Researcher: The target is a bacterial DUF5063 domain-containing protein, with a site formed by helices, strands and loops.

Its sequence is: MSPHQQNLTDVARNFCELVDRLQDGDEKWLHEVASLLPRLHAAVSSIEQPDEDDGHYVFADLDARFELYSYLRQLLGERDGYWMEFDVAEDGQSMSGSLADDLTDIYCELKHGLKVMEGEPDLAIEGWRKGYHLHWGQHLVDAERHLYELKARNQLDL

The starting minibinder, 66 residues long, is: GVVEYFRAEKGRVQGVLADARRRHRAARDGELKERLRDTVEFVRQALQSVSRSLARSLRREARRAQ

This is the structural model for those sequences.
Amino acid sequence: MSPHQQNLTDVARNFCELVDRLQDGDEKWLHEVASLLPRLHAAVSSIEQPDEDDGHYVFADLDARFELYSYLRQLLGERDGYWMEFDVAEDGQSMSGSLADDLTDIYCELKHGLKVMEGEPDLAIEGWRKGYHLHWGQHLVDAERHLYELKARNQLDL
Amino acid sequence: GVVEYFRAEKGRVQGVLADARRRHRAARDGELKERLRDTVEFVRQALQSVSRSLARSLRREARRAQ
């Protein structure tokens, strides 16, 4: 793996380990998430993008997420929800977002890729890059924006 | 392909959301109703996410066709 690919893998692993340890009572976890997400964003953006038809996309199982989502939502409380704009040509869906949903989606995508990494490193990297472009990148940007606002209001501490 | 995947997923999640909303409205037990509200919000978030992914994949496909 290239240095950029190793860095992405390391940051992905650090994020998933942070989320995996939440039940151990890490009181500074949200501050750590806020520090990690910009690093994840830089890492995935540093991966060279060949033609869009290259490689594999690994879709996360959307149905496997509810338990983590519910736990994070409970931890975040009033800090979970935020307002956002979306293309009004969409179905007119609510503009509210959820930090718990963002973090769950990112976690599931990264965790799946870490499993693929055990046997097929190139497929894991391609899956993360394609998934960032088509799916979890929007959650990353949304989460970063909301965490910025929480930090500005001194609301990162539990 | 990717567009067809997200289009199918959007349809599936729309159905799940409609069903969750019906169950939430029908629930009379407060604890059950609260859990169903959480389910509705989770599925609503999933629908929003897949819809944005579908829109992005459609734009990517349109660029490739040029």
């Amino acid at each position: 793996m290239s240095p950029h690919q190793q860095n992405l893998t390391d940051v992905a692993r650090n994020f998933c380990e942070l989320v995996d340890r939440l039940q151990d009572g890490d009181e500074k976890w949200l501050h750590e998430v806020a520090s990690l997400l910009p690093r994840l964003h830089a890492a995935v953006s540093s991966i060279e993008q060949p033609d869009e038809d290259d490689g594999h996309y690994v879709f996360a199982d959307l149905d496997a997420r509810f338990e983590l989502y519910s736990y994070l939502r409970q931890l975040l409380g009033e800090r979970d929800g935020y307002w956002m704009e979306f293309d009004v040509a969409e179905d007119g869906q609510s503009m509210s977002g959820s930090l718990a949903d963002d973090l769950t989606d990112i976690y599931c995508e990264l965790k799946h890729g870490l499993k693929v990494m055990e046997g097929e490193p190139d497929l894991a990297i391609e899956g993360w890059r394609k998934g960032y472009h088509l799916h979890w990148g929007q959650h990353l940007v949304d989460a970063e924006r909301h965490l910025y606002e929480l930090k500005a209001r001194n609301q990162l501490d539990l | 392909g990717v567009v067809e995947y997200f289009r199918a997923e959007k349809g599936r999640v729309q159905g799940v959301l409609a069903d969750a909303r019906r169950r939430h409205r029908a629930a009379r037990d407060g604890e059950l109703k609260e859990r169903l509200r959480d389910t509705v919000e989770f599925v609503r978030q999933a629908l929003q996410s897949v819809s944005r992914s579908l829109a992005r994949s459609l734009r990517r496909e349109a660029r490739r066709a040029q």

Modeller: Every structure and outcome here is a computed prediction, with nothing measured at the bench. Binder helix 2 runs past target F66, Y69, S96 and H135, while helix 1 meets the target loop around Y57.

Researcher: The first round swaps F to I at position 42 and S to E at position 51, both in helix 2. Binder F42 rests against target R65, F66 and Y69; S51 has no steady partner. How does binding shift, if at all?

Modeller: Sharply downward, in the prediction, so the start remains the incumbent, our best design so far. No reliable pose emerges. Losing the ring may be responsible, but neither swap is isolated.

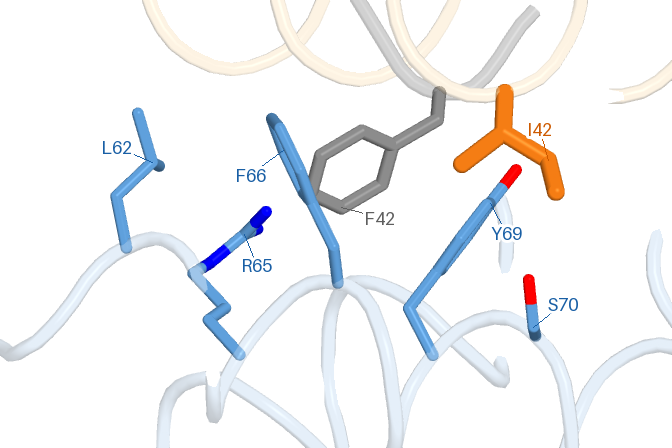
F to I at position 42, with the old side chain gray, the new one orange, and target residues including F66 and Y69 blue. The close-ups each come from a single predicted structure, whose polar contacts are dashed; the discussion ignores those that don't recur across predictions.

Researcher: Would V to I at position 2, where helix 1 touches target L134, plus F to W at position 42 raise or lower binding?

Modeller: Lower it, most likely. Again the binder cannot be placed with confidence. Tryptophan may be too bulky, though position 2 could contribute.

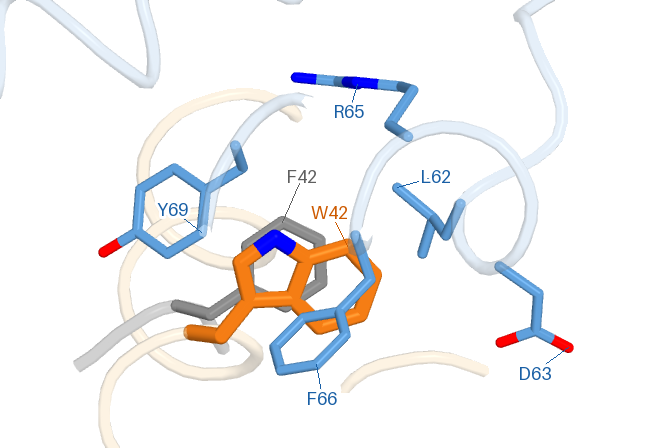
F to W at position 42, near target R65, F66 and Y69.

Researcher: Binder Q45, in helix 2, lies against target D101. Does binding survive Q to L at position 45?

Modeller: Yes, and predicted binding improves greatly, making this the incumbent. Leucine contacts target Y69, G97, S98 and D101, probably because a nonpolar side chain is easier to bury there than an amide. Binder D38 also gains target F66, and binder Q48 hydrogen-bonds to the target's S96 backbone.

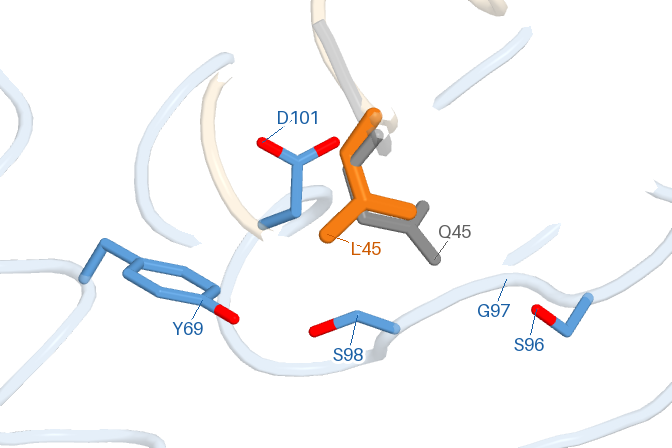
Q to L at position 45, near target Y69, G97, S98 and D101.

Researcher: Binder R44 hydrogen-bonds to target S96, and binder R59 grazes target D87. If I drop the variant with R to M at position 44 and R to E at position 59, do I miss a better binder?

Modeller: No, computed binding declines. Neither new residue finds a steady partner, although binder E41 gains a salt bridge to target R73. The lost S96 bonds are a plausible cause.

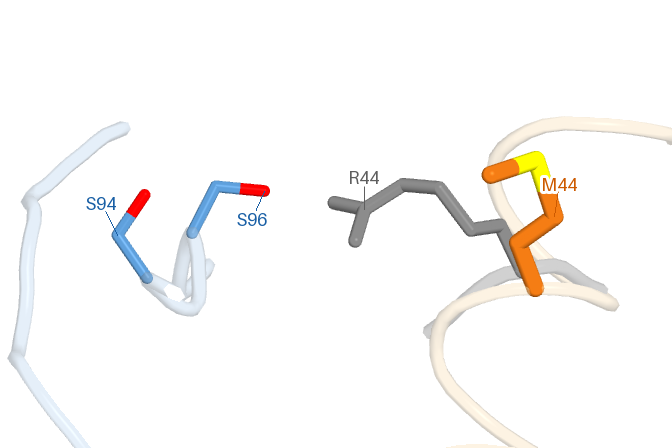
R to M at position 44, near target S94 and S96.

Researcher: Binder Q48 bonds to the target's S96 backbone, and binder S53 to target H135 and the L134 backbone. How does binding shift with Q to V at position 48 and S to H at position 53?

Modeller: It is predicted to fall. Valine only brushes target M84 and S94. Histidine keeps the L134 bond and leans on H135 without bonding to it, while helix 1 loses contacts. The larger residue may nudge the binder aside, but either swap could be responsible.

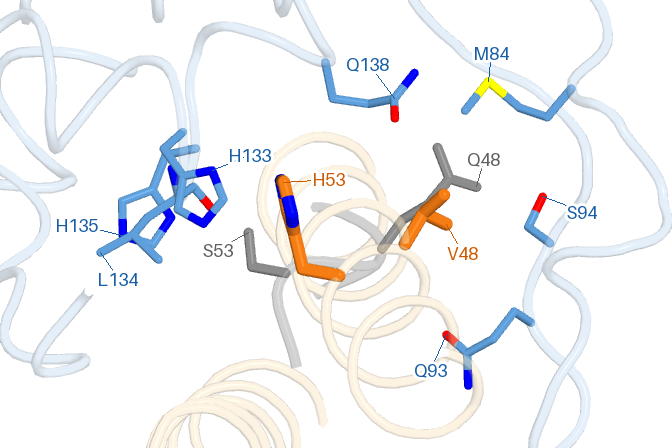
S to H at position 53 and Q to V at position 48, near target M84, S94, L134 and H135.

Researcher: Would R to M at position 44 alone, replacing that partner of target S96, raise or lower binding?

Modeller: Lower it greatly, by the prediction. Methionine holds no steady contact, suggesting that arginine's reach and hydrogen bonding matter. The contacts don't clearly explain why the earlier pair suffers less.

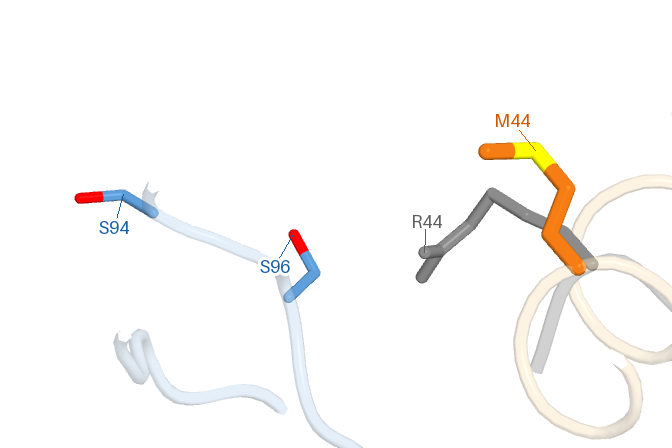
R to M at position 44, beside target S94 and S96.

Researcher: Does binding survive Q to Y at position 48, where glutamine bonds to the target's S96 backbone?

Modeller: Not intact; modelled binding weakens. Tyrosine settles against target F86, while binder R44 loses a bond to target S96 and binder D38 its salt bridge to target R73. Accommodating the ring may disturb those contacts.

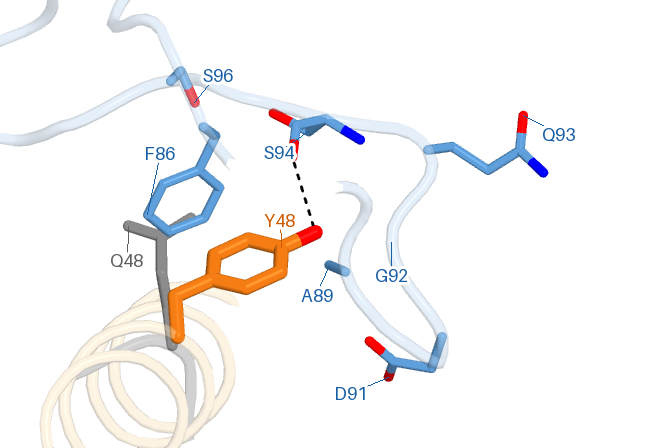
Q to Y at position 48, near target F86 and S96.

Researcher: Binder D38 meets target F66 and R73, and binder F42 sits among target L62, R65, F66 and Y69. Would skipping D to E at position 38 with F to L at position 42 forfeit a better binder?

Modeller: No, expected binding drops. Glutamate keeps target F66 but trades R73 for a hydrogen bond to S70. Leucine reaches only target F66 and Y69, so it may underfill the patch, though the swaps aren't separated.

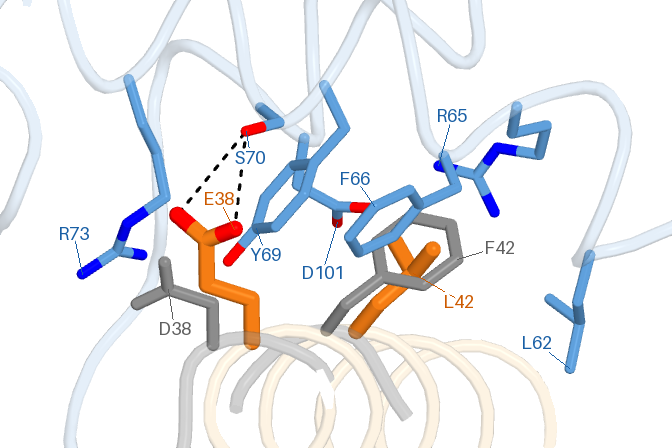
F to L at position 42 and D to E at position 38, near target F66, Y69, S70 and R73.

Researcher: In that same patch, how does binding shift with F to N at position 42 alone?

Modeller: Steeply downward, as computed. Asparagine hydrogen-bonds to target R65 and touches F66 and Y69, but loses L62. A small polar group apparently cannot replace the ring's broad nonpolar surface.

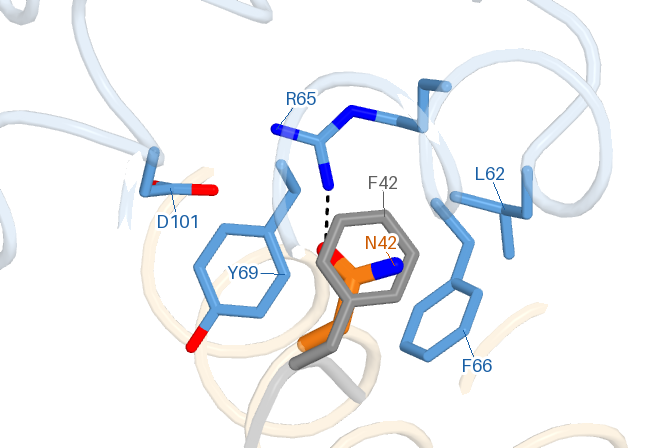
F to N at position 42, near target L62, R65, F66 and Y69.

Researcher: Binder R44 bonds to target S96; binder R52 lies along target F86 and Q138 and pairs with D142. Would R to I at position 44 with R to Q at position 52 raise or lower binding?

Modeller: The expectation is lower. Isoleucine has no steady contact, and glutamine only skims target F86 and Q138, without the D142 salt bridge. Losing either long, charged side chain could explain it.

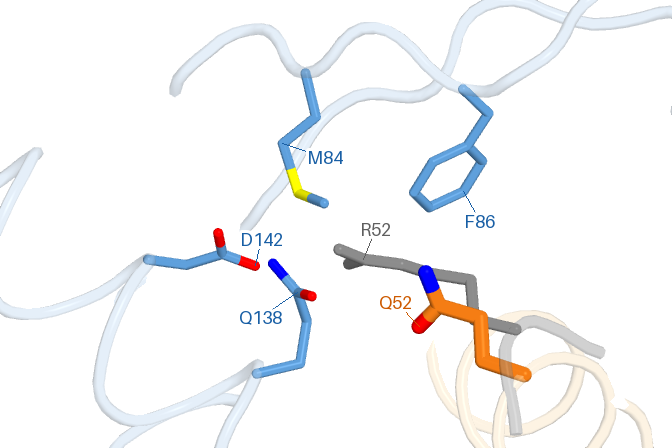
R to Q at position 52, near target F86, Q138 and D142.

Researcher: Binder S53 hydrogen-bonds to target H135 and the L134 backbone. Does binding survive S to D at position 53?

Modeller: Yes, it is predicted to improve, so aspartate joins L45 in the incumbent. It gives up the L134 bond but both bonds to and presses against target H135, whose ring may favor a carboxylate partner. Binder R56 and R60 gain bonds to the target backbone at L134 and H133, respectively.

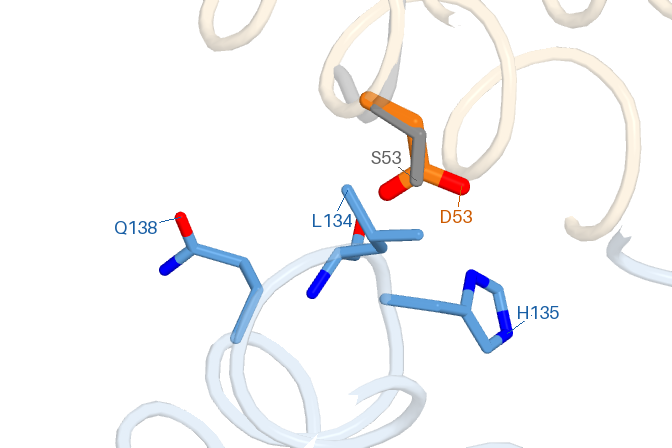
S to D at position 53, near target L134, H135 and Q138.

Researcher: Binder V2 now touches target D53, G55 and L134; binder Y5 rests on target Y57 and bonds to the Y57 and V58 backbones. Would omitting V to W at position 2 with Y to H at position 5 cost me a better binder?

Modeller: No, predicted binding is about the same, and the incumbent stays. Tryptophan bonds to the target's D53 backbone and touches Y57 and L134, while histidine just grazes target F59. Gains and losses may cancel, or both positions may be tolerant.

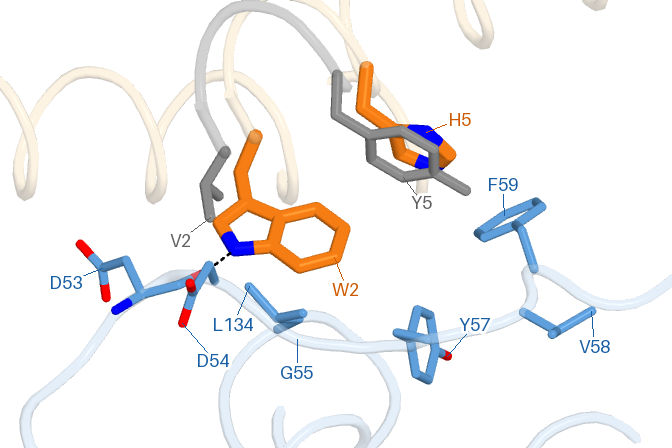
V to W at position 2 and Y to H at position 5, near target D53, Y57, F59 and L134.

Researcher: How does binding shift with Y to F at position 5, removing the hydroxyl beside that target backbone?

Modeller: It hardly moves in the prediction. Phenylalanine keeps target Y57 without the hydrogen bonds, suggesting they add little.

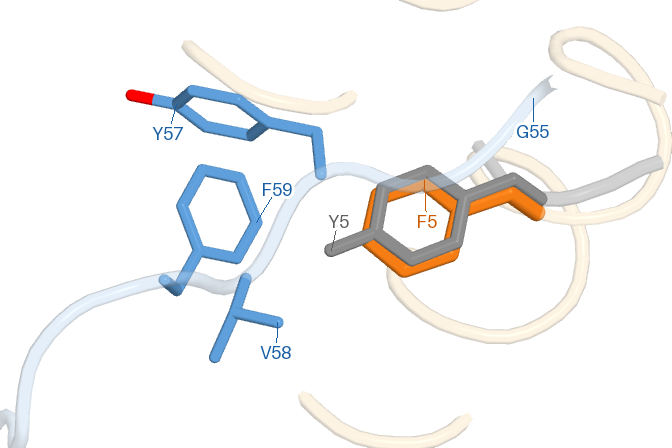
Y to F at position 5, near target Y57 and V58.

Researcher: Would V to H at position 2, against target D53, G55 and L134, raise or lower binding?

Modeller: Neither, most likely. Histidine bonds to the target's D53 backbone and keeps L134. This helix end seems to accept varied chemistry.

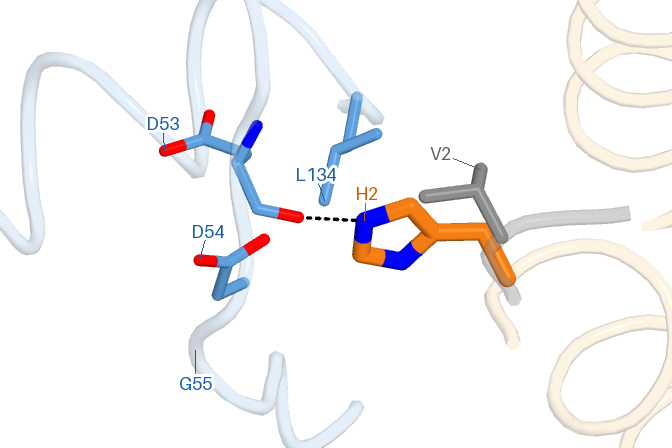
V to H at position 2, near target D53, G55 and L134.

Researcher: Binder Y5 still meets target Y57 and V58, while binder D38 now touches only target F66. Does binding survive Y to M at position 5 with D to L at position 38?

Modeller: Yes, computed binding improves, and both swaps enter the incumbent. Methionine spreads over target G55, Y57 and F59. Leucine keeps target F66, plausibly suiting its ring better than a charge does. Binder E41 also pairs with target R73, and binder A46 reaches target L62. Neither swap can take sole credit.

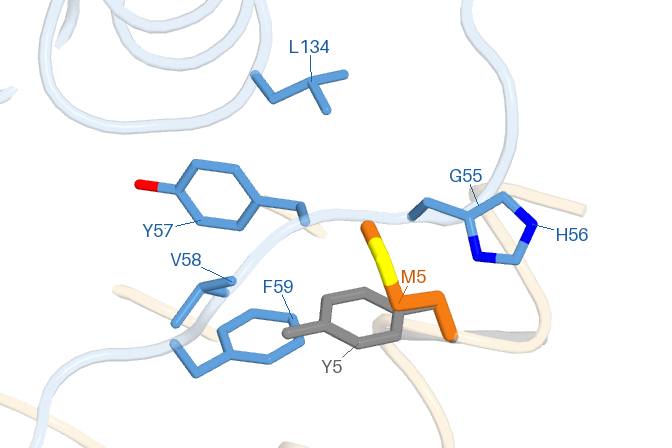
Y to M at position 5, near target G55, Y57 and F59.

Researcher: Binder Q48 touches target M95 and bonds to the S96 backbone. I'm tempted to drop Q to I at position 48. Would I miss a better binder?

Modeller: No, modelled binding is about equal, so glutamine stays. Isoleucine only brushes target M84, S94 and S96, which suggests that backbone bond is dispensable.

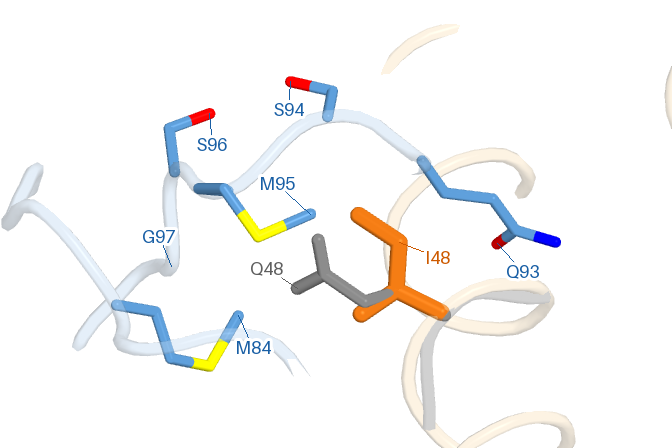
Q to I at position 48, near target M84, S94, M95 and S96.

Researcher: Binder M5 covers target G55, Y57 and F59. How does binding shift with M to L at position 5?

Modeller: No real shift is predicted. Leucine covers target H56, Y57 and F59, probably offering comparable nonpolar surface.

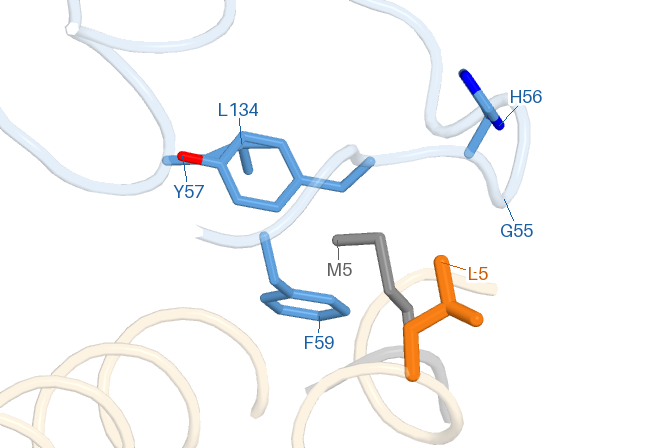
M to L at position 5, near target H56, Y57 and F59.

Researcher: Which design ranks best overall?

Modeller: The one carrying M5, L38, L45 and D53, which is predicted to bind far better than the start.

Its sequence is: GVVEMFRAEKGRVQGVLADARRRHRAARDGELKERLRLTVEFVRLALQSVSRDLARSLRREARRAQ

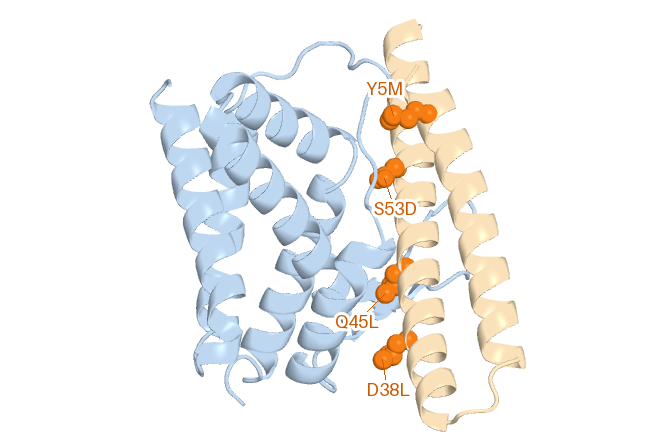
The final complex, with the target pale blue, the binder pale orange and side chains that differ from the start as orange spheres.

Researcher: What does this target want from a binder?

Modeller: The predictions favor a nonpolar core on helix 2: phenylalanine at position 42 against target L62, R65, F66 and Y69, and leucine at 45 beside target Y69 and G97. They also favor leucine at 38 with methionine at 5, though only as a tested pair.

Around that core, they favor arginine at 44 for target S96, aspartate at 53 for target H135 and, less certainly, arginine at 52 for target D142. Binder positions 2 and 5 look permissive, and 48 accepts glutamine or isoleucine. They argue against replacing binder F42, especially with a small polar residue, making position 44 nonpolar, or putting tyrosine at 48.